The target is a DUF6881 domain-containing protein from Pseudomonadota.

Target sequence: MNFIRVNWKHDLPSEPTTIYSEVDDSGWELRKVEVFANGAMGYASKLKSAGGTGLSKEPLPSLNEIAIDPQFDPVVISPDDFERIWKTAAS

Starting nanobody binder, numbered sequentially along the chain: QVKLEESGGGLVQAGGSLRLSCAASGRGLSSLNFGWFRQTPGKERELVAAINSTGSSTHYADSVKGRFTISRDNAKSTVYLQMNSLKPEDTAVYYCAAKYPLRASEYWGPGTQVTVSS

The two are predicted to dock like this:
Amino acid sequence: MNFIRVNWKHDLPSEPTTIYSEVDDSGWELRKVEVFANGAMGYASKLKSAGGTGLSKEPLPSLNEIAIDPQFDPVVISPDDFERIWKTAAS
Amino acid sequence: QVKLEESGGGLVQAGGSLRLSCAASGRGLSSLNFGWFRQTPGKERELVAAINSTGSSTHYADSVKGRFTISRDNAKSTVYLQMNSLKPEDTAVYYCAAKYPLRASEYWGPGTQVTVSS
């Protein structure tokens, strides 16, 4: 089980600037939070979703593969960091 | 906002070749992953080929390996599907699709018909 945060550098108002993912050992996304430039948040899990956010329909790439495009800045985060943002988005 | 439009479909004899083009317009196009999908009546769309944003990684369905080649020209914001050694079972509507890495949302073109006669 890995938790990742990806900062995404862009000027697209309809796309998130930060994406948080909980990912299982096979690369499948279990929970996700998307944060937009205006502070709005979307979230998704198997049971519920909001804000137009959805779970990936395929395994996520590795951090090294994500970082090939310099617009993306992936990092491993702690479970506690993920739970903090999850509770903010999904409460 | 990303828009996709396919071209290059048509009628071709078995054993022939076609090259499909997918023209992308909008902003943020260089970060998109692209795929070609096809659909026959009564069946779900199936992935044919995919290419990542840099062109460094490609994937093909087993049924088209060695016959089809996906490529991209980021300067022209265009993705291609070179289809060689076409068979009647390749007859389908071919769709271009795009998505940003990590996003669930997909952009789709309207599709182009490919018909392979025996």
């Amino acid at each position: 089980m890995n938790f990742i945060r990806v900062n995404w550098k862009h000027d697209l108002p309809s796309e998130p600037t930060t994406i948080y993912s909980e990912v299982d050992d096979s690369g499948w996304e279990l929970r996700k939070v998307e944060v937009f430039a205006n502070g709005a948040m979307g979230y998704a899990s198997k049971l519920k979703s909001a804000g137009g956010t959805g779970l990936s329909k395929e395994p996520l790439p590795s951090l090294n593969e994500i970082a090939i495009d310099p617009q993306f800045d992936p990092v491993v985060i702690s479970p506690d960091d993920f739970e903090r943002i999850w509770k903010t988005a999904a409460s | 906002q990303v828009k996709l439009e396919e071209s290059g479909g048509g009628l071709v004899q078995a054993g022939g070749s076609l090259r499909l083009s997918c023209a992308a317009s909008g902003r943020g196009l260089s970060s998109l992953n692209f795929g070609w999908f096809r659909q026959t009546p009564g069946k779900e769309r199936e992935l044919v080929a995919a290419i990542n944003s840099t062109g460094s990684s490609t994937h093909y369905a087993d049924s088209v390996k060695g016959r089809f080649t996906i490529s991209r020209d980021n300067a022209k914001s265009t993705v291609y599907l070179q289809m060689n050694s076409l068979k009647p079972e390749d007859t389908a509507v071919y769709y271009c699709a795009a998505k940003y890495p990590l996003r669930a949302s997909e952009y789709w073109g309207p599709g182009t018909q490919v018909t392979v006669s025996s």

All structures and binding outcomes here are computer predictions rather than measurements.

## Mutant 1: G28->N

Binder G28, in CDR1, only grazes target L12. With G28->N, predicted binding improves on the starting design, and this mutant becomes the template for further substitutions. N28 rests against L12 and hydrogen-bonds to target Q71, probably gaining from a small polar side chain where glycine offers none.

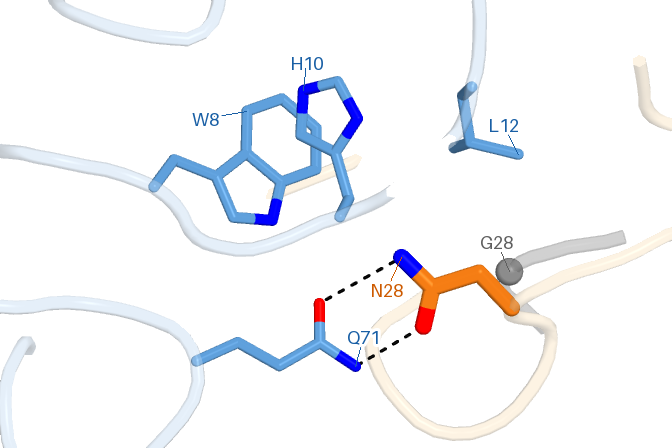
G28->N near target W8, H10, L12 and Q71, with the old side chain gray, the new one orange and target residues blue. Here and below, any dashes link polar atoms that lie close in one sampled model; only those that persist from model to model count as bonds in the text.

## Mutant 2: Y100->F

Binder Y100, in CDR3, lies against target W8, L12 and E15. For the Y100->F mutant, the predicted strength of binding declines. F100 touches the same residues, so the contacts do not explain the loss, although the missing hydroxyl may suit the partly polar surroundings.

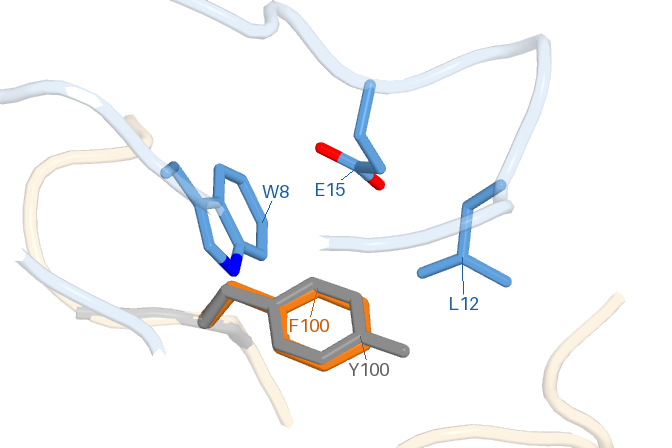
Y100->F with target W8, L12 and E15.

## Mutant 3: R103->Y

Binder R103, in CDR3, forms salt bridges with target E15 and E34 and contacts W8, P16 and E34. Predicted affinity following R103->Y is far lower. The binder has no reliable placement, plausibly because a rigid, neutral ring cannot replace arginine's flexible reach and charge between the glutamates.

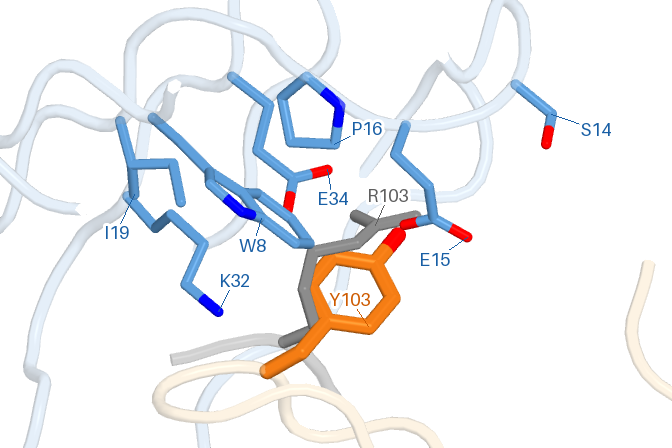
R103->Y with target W8, E15, P16 and E34.

## Mutant 4: L102->F

Binder L102, in CDR3, nestles among target V6, I19, L60 and I66, its backbone hydrogen-bonded to K32. After L102->F, computed affinity stands far below the template's. F102 keeps the backbone bond but trades target L60 for F72, while binder R103 loses target W8. The ring seems to fit this hydrophobic pocket poorly, disturbing its neighbor.

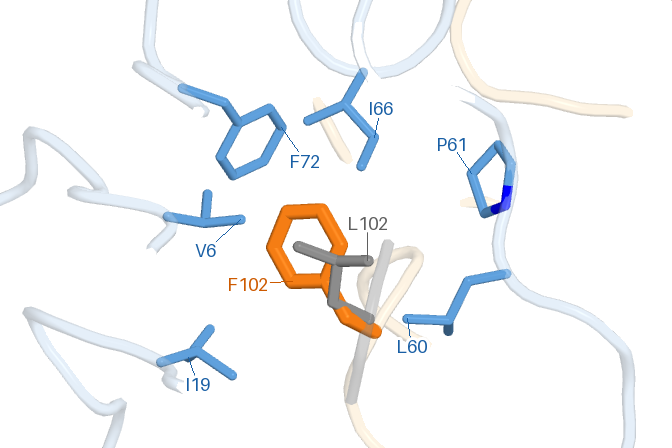
L102->F among target V6, I19, L60, I66 and F72.

## Mutant 5: P101->M, L102->Y, Y107->H

In CDR3, binder P101 touches target F72, L102 occupies the pocket, and Y107 hydrogen-bonds to target E15. Together, the substitutions sharply reduce predicted binding. No dependable bound arrangement emerges. An aromatic ring at 102 is again suspect, but the individual effects cannot be separated.

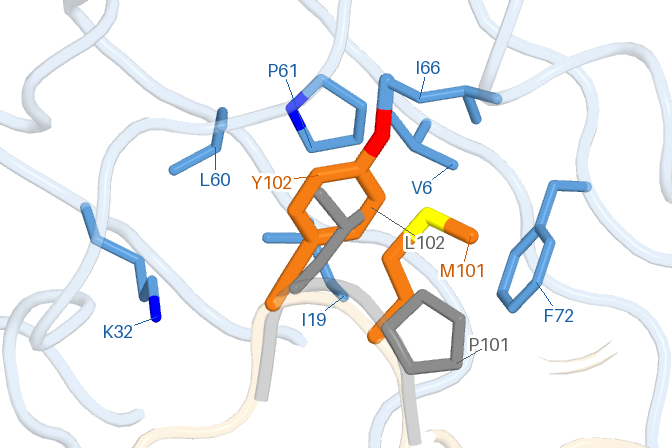
L102->Y and P101->M near target V6, I19, L60, I66 and F72.

## Mutant 6: R27->N, R103->Y, Y107->R

Binder R27, in CDR1, forms a salt bridge with target D11; R103 pairs with target E15 and E34, and Y107 bonds to E15. This combination is a large predicted regression from the template. Its position on the target is uncertain. R103->Y is already damaging alone, so little can be inferred about the other substitutions.

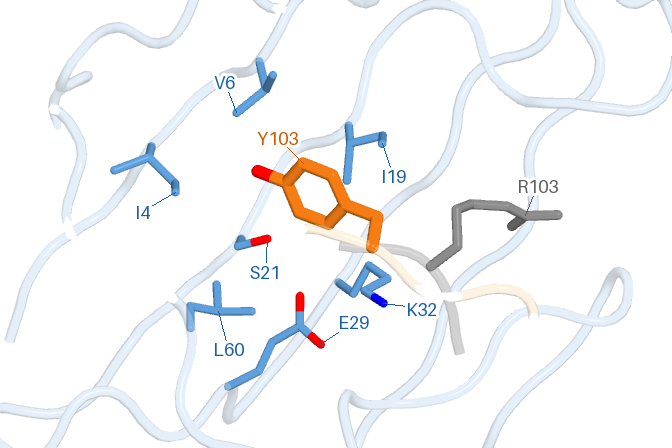
R103->Y with target V6, I19, E29, K32 and L60.

## Mutant 7: Y107->F

Binder Y107 makes a hydrogen bond to target E15. For the Y107->F mutant, modelled binding strengthens, and it becomes the template. F107 merely brushes E15, so the contacts do not account for the gain. The bond may be dispensable because binder R103 already engages that glutamate.

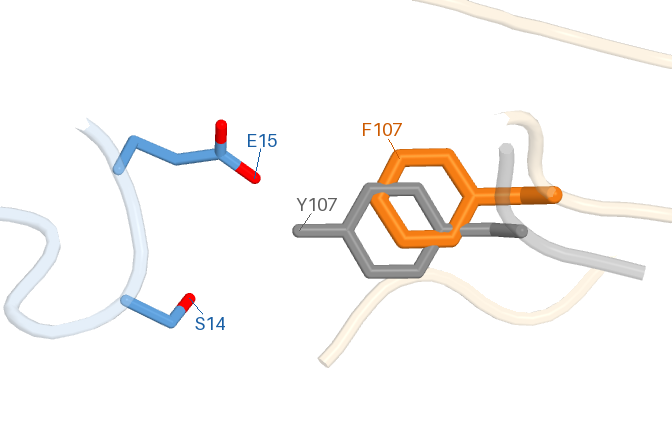
Y107->F beside target S14 and E15.

## Mutant 8: S53->W

Binder S53, in CDR2, has only marginal contact with target D69. Predicted affinity following S53->W turns out lower. W53 reaches target P61 and E65, but added contact is evidently not enough; a bulky ring may be poorly suited to this acidic edge.

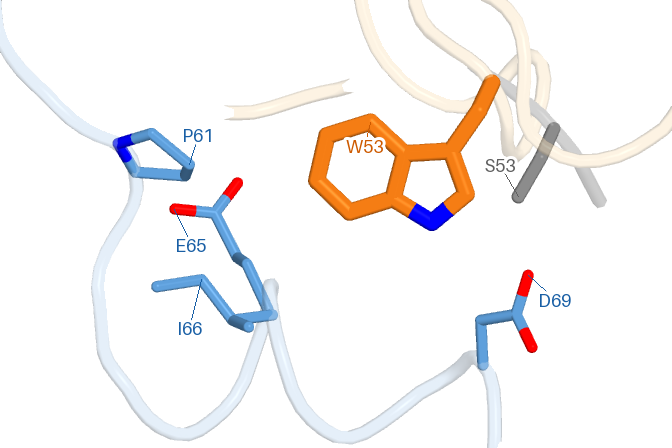
S53->W near target P61, E65, I66 and D69.

## Mutant 9: S31->H, P101->I, A104->V

Binder S31, in CDR1, hydrogen-bonds to target D69 and Q71. In CDR3, P101 touches target F72 and A104 touches target G54. With all three substitutions, computed affinity stands above the template's, and this mutant replaces it.

H31 keeps both hydrogen bonds and also presses against their partners. I101 contacts target P61 and I66 as well as F72, and V104 stays on G54. Elsewhere, binder S53 gains a hydrogen bond to target D69, and L102 reaches P61. Fuller hydrophobic packing is a plausible cause, though no single substitution can be credited.

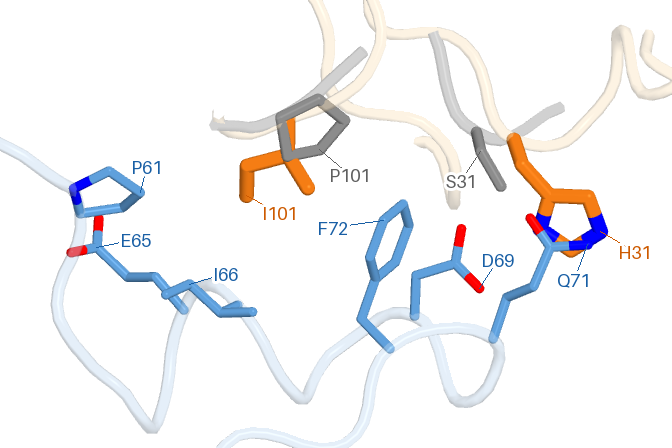
S31->H and P101->I with target P61, I66, D69, Q71 and F72.

## Mutant 10: H31->S

Binder H31 both bonds to and leans against target D69 and Q71. H31->S leaves predicted binding essentially as it is, and the template retains histidine. S31 preserves both hydrogen bonds, and binder Q1 gains one to target S14. The ring's extra packing appears unnecessary, suggesting that the preceding gain comes mainly from I101, V104 or both.

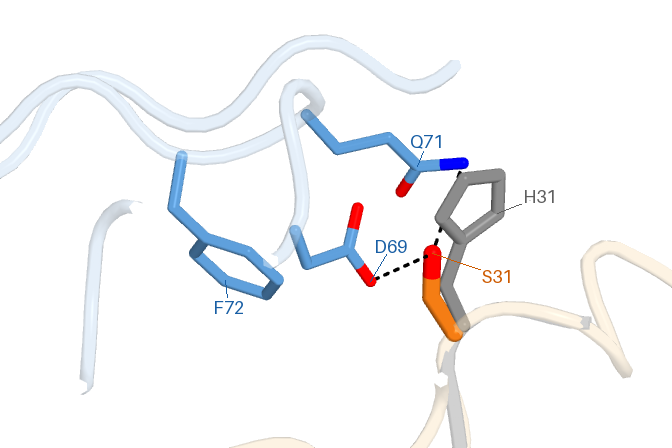
H31->S near target D69, Q71 and F72.

## Mutant 11: R27->Y, I101->R, L102->M

Binder R27 pairs with target D11 and touches L12. Binder I101 covers target P61, I66 and F72, next to L102 in its pocket. The mutant falls far behind the template in predicted binding, and no convincing complex emerges. Losing a salt bridge, placing a charge on a hydrophobic patch and reshaping the pocket residue could each contribute.

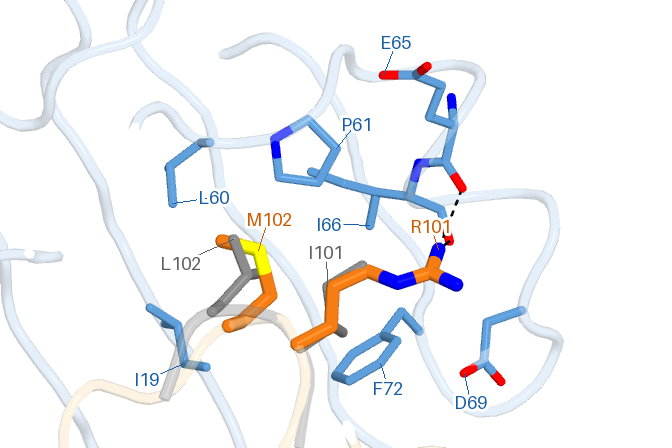
L102->M and I101->R near target I19, L60, P61, I66 and F72.

## Mutant 12: L102->F

In the current template, binder L102 contacts target V6, I19, L60, P61 and I66 and keeps its backbone bond to K32. For L102->F, the computed strength of binding drops steeply. This time the binder cannot be placed with confidence. The similar result in two templates suggests that the pocket favors leucine's size and branching over a flat ring.

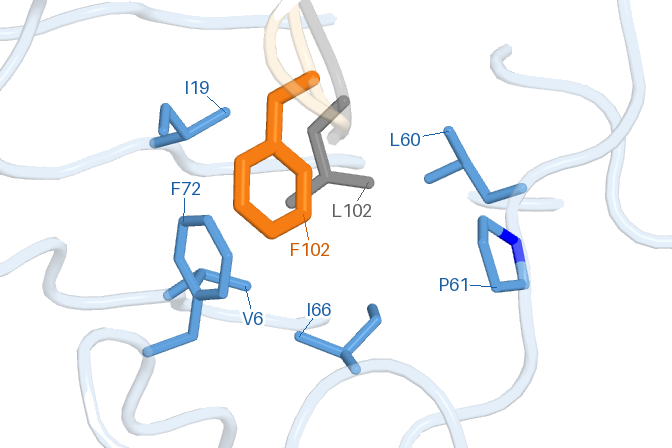
L102->F with target V6, I19, L60, P61, I66 and F72.

## Mutant 13: H31->N, L102->W, R103->Y

Binder H31 engages target D69 and Q71, L102 fills the pocket, and R103 bridges target E15 and E34. Predicted affinity following these substitutions is much lower, and the binding geometry is unresolved. R103->Y alone could account for this, and tryptophan probably crowds position 102, but their shares are unknown.

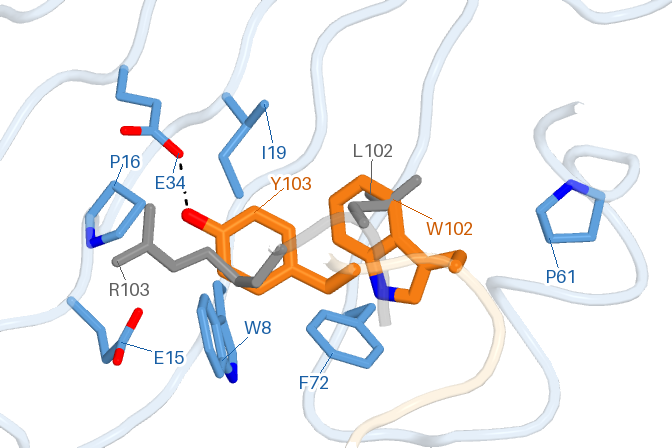
L102->W and R103->Y near target W8, E15, I19, E34 and F72.

## Mutant 14: H31->N

Binder H31 hydrogen-bonds to both target D69 and Q71. After H31->N alone, modelled affinity stands far below the template's. N31 touches both residues but bonds only to Q71. Since histidine and serine each bond to D69 and perform similarly, that link may matter more than side-chain size, although it hardly explains so large a loss.

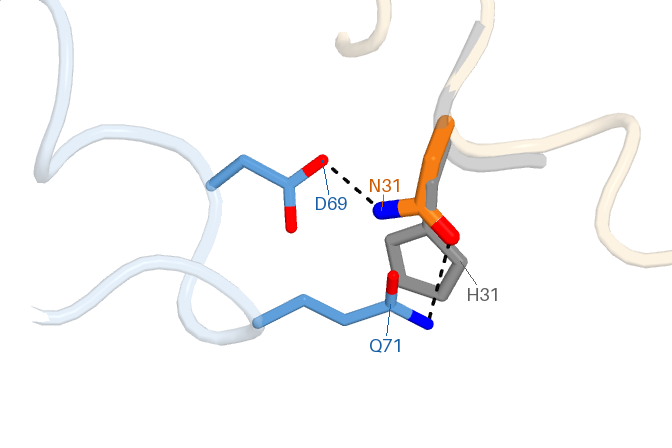
H31->N with target D69 and Q71.

## Mutant 15: N28->P, H31->S, V104->A

Binder N28 contacts target L12 and Q71, H31 bonds to target D69 and Q71, and V104 rests on target G54. These substitutions greatly weaken predicted binding.

P28 makes no persistent target contact, S31 touches target F72 in place of its usual partners, and A104 remains on G54. Binder Q1 picks up target L12 and S14, but binder S53 loses target D69 and I101 loses P61. Because H31->S is tolerated alone, proline may be distorting CDR1, though a contribution from V104->A cannot be excluded.

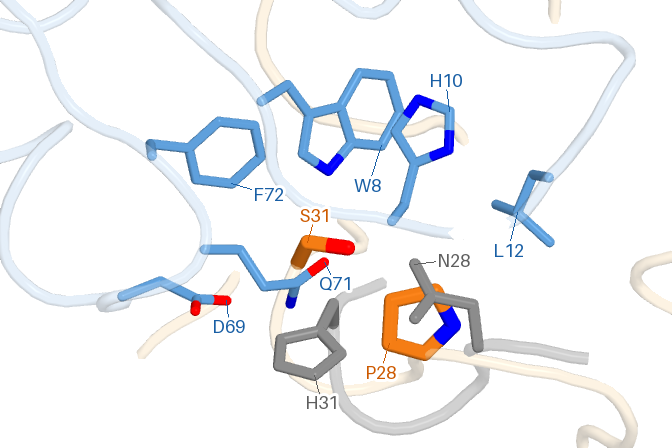
H31->S and N28->P near target L12, D69, Q71 and F72.

## Mutant 16: N52->W

Binder N52, in CDR2, just skims target I68. N52->W is a step back from the template in predicted binding. W52 finds no stable partner, while binder S53 loses its bond to target D69 and L102 loses target P61. The ring may shift the binder without offering anything in return.

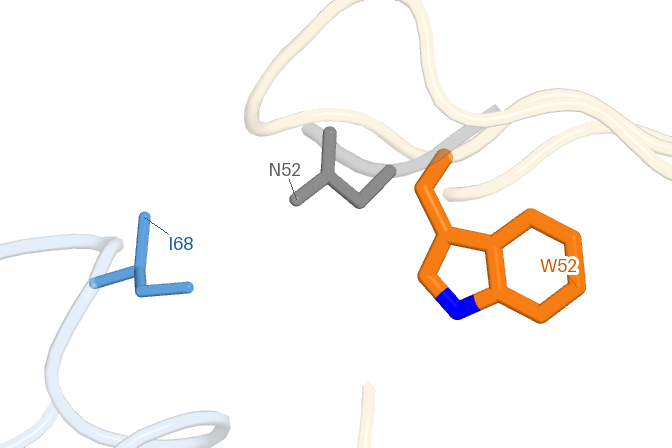
N52->W near target I68.

## Mutant 17: R103->S

Binder R103 lies along target W8 and P16 and forms salt bridges with E15 and E34. For the R103->S mutant, predicted binding weakens. S103 still touches W8 and, like binder S105, hydrogen-bonds to E15, but the salt bridges are gone. Binder L102 also loses target I19, P61 and its backbone bond to K32. Arginine thus seems to supply charge and help seat its neighbor, with serine a less disruptive replacement than tyrosine.

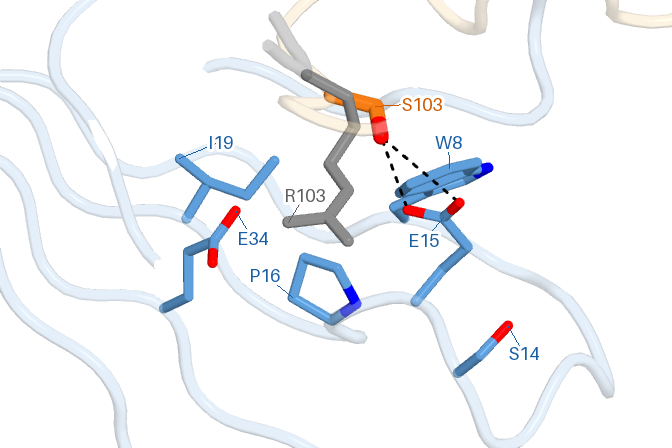
R103->S with target W8, E15, P16, I19 and E34.

## Mutant 18: T54->Y

Binder T54, in CDR2, sits against target I68. Computed affinity following T54->Y is lower. Y54 touches both I68 and target D69, but binder S53 loses its bond to D69 and L102 loses target P61. As at position 52, added bulk appears to cost contacts elsewhere.

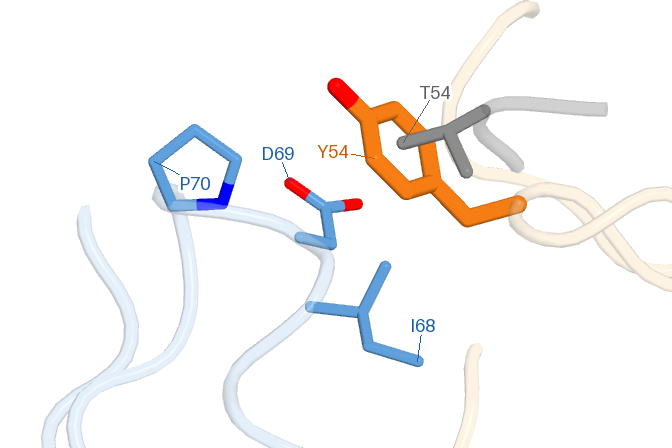
T54->Y beside target I68, D69 and P70.

## What the predictions favor

The best design is mutant 9, which carries G28->N, S31->H, P101->I, A104->V and Y107->F. Its complex is confidently modelled, and its predicted binding is far better than that of the starting design.

Final sequence: QVKLEESGGGLVQAGGSLRLSCAASGRNLSHLNFGWFRQTPGKERELVAAINSTGSSTHYADSVKGRFTISRDNAKSTVYLQMNSLKPEDTAVYYCAAKYILRVSEFWGPGTQVTVSS

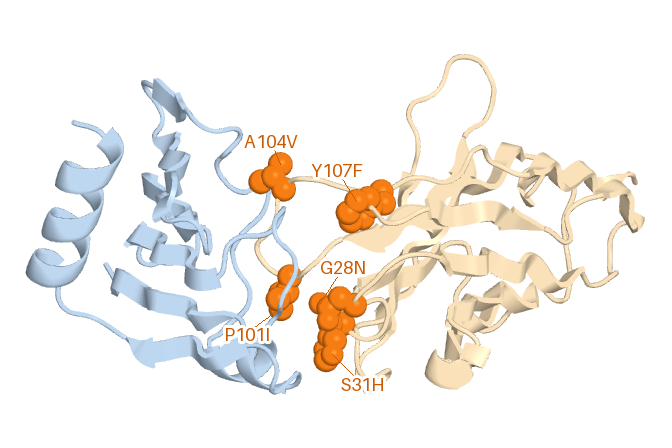
The final complex, with the target pale blue, the binder pale orange and side chains that differ from the start as orange spheres.

The predictions favor an interface centered on CDR3, with leucine at 102 in the target's V6, I19, L60, P61 and I66 pocket, and arginine at 103 between target E15 and E34. Tyrosine is preferred at 100 and phenylalanine at 107. Branched hydrophobic I101 and V104 are favorable in combination, though neither is tested alone.

In CDR1, the predictions favor asparagine at 28 and either histidine or serine at 31, bonding to target Q71 and, from 31, also to D69. Binder R27 pairs with target D11, but its importance is not isolated. CDR2 does best with its compact, polar N52, S53 and T54. The substitutions to avoid are aromatic rings at 102, loss of the arginine at 103, asparagine at 31, large aromatics at 52 to 54 and, less certainly, proline at 28.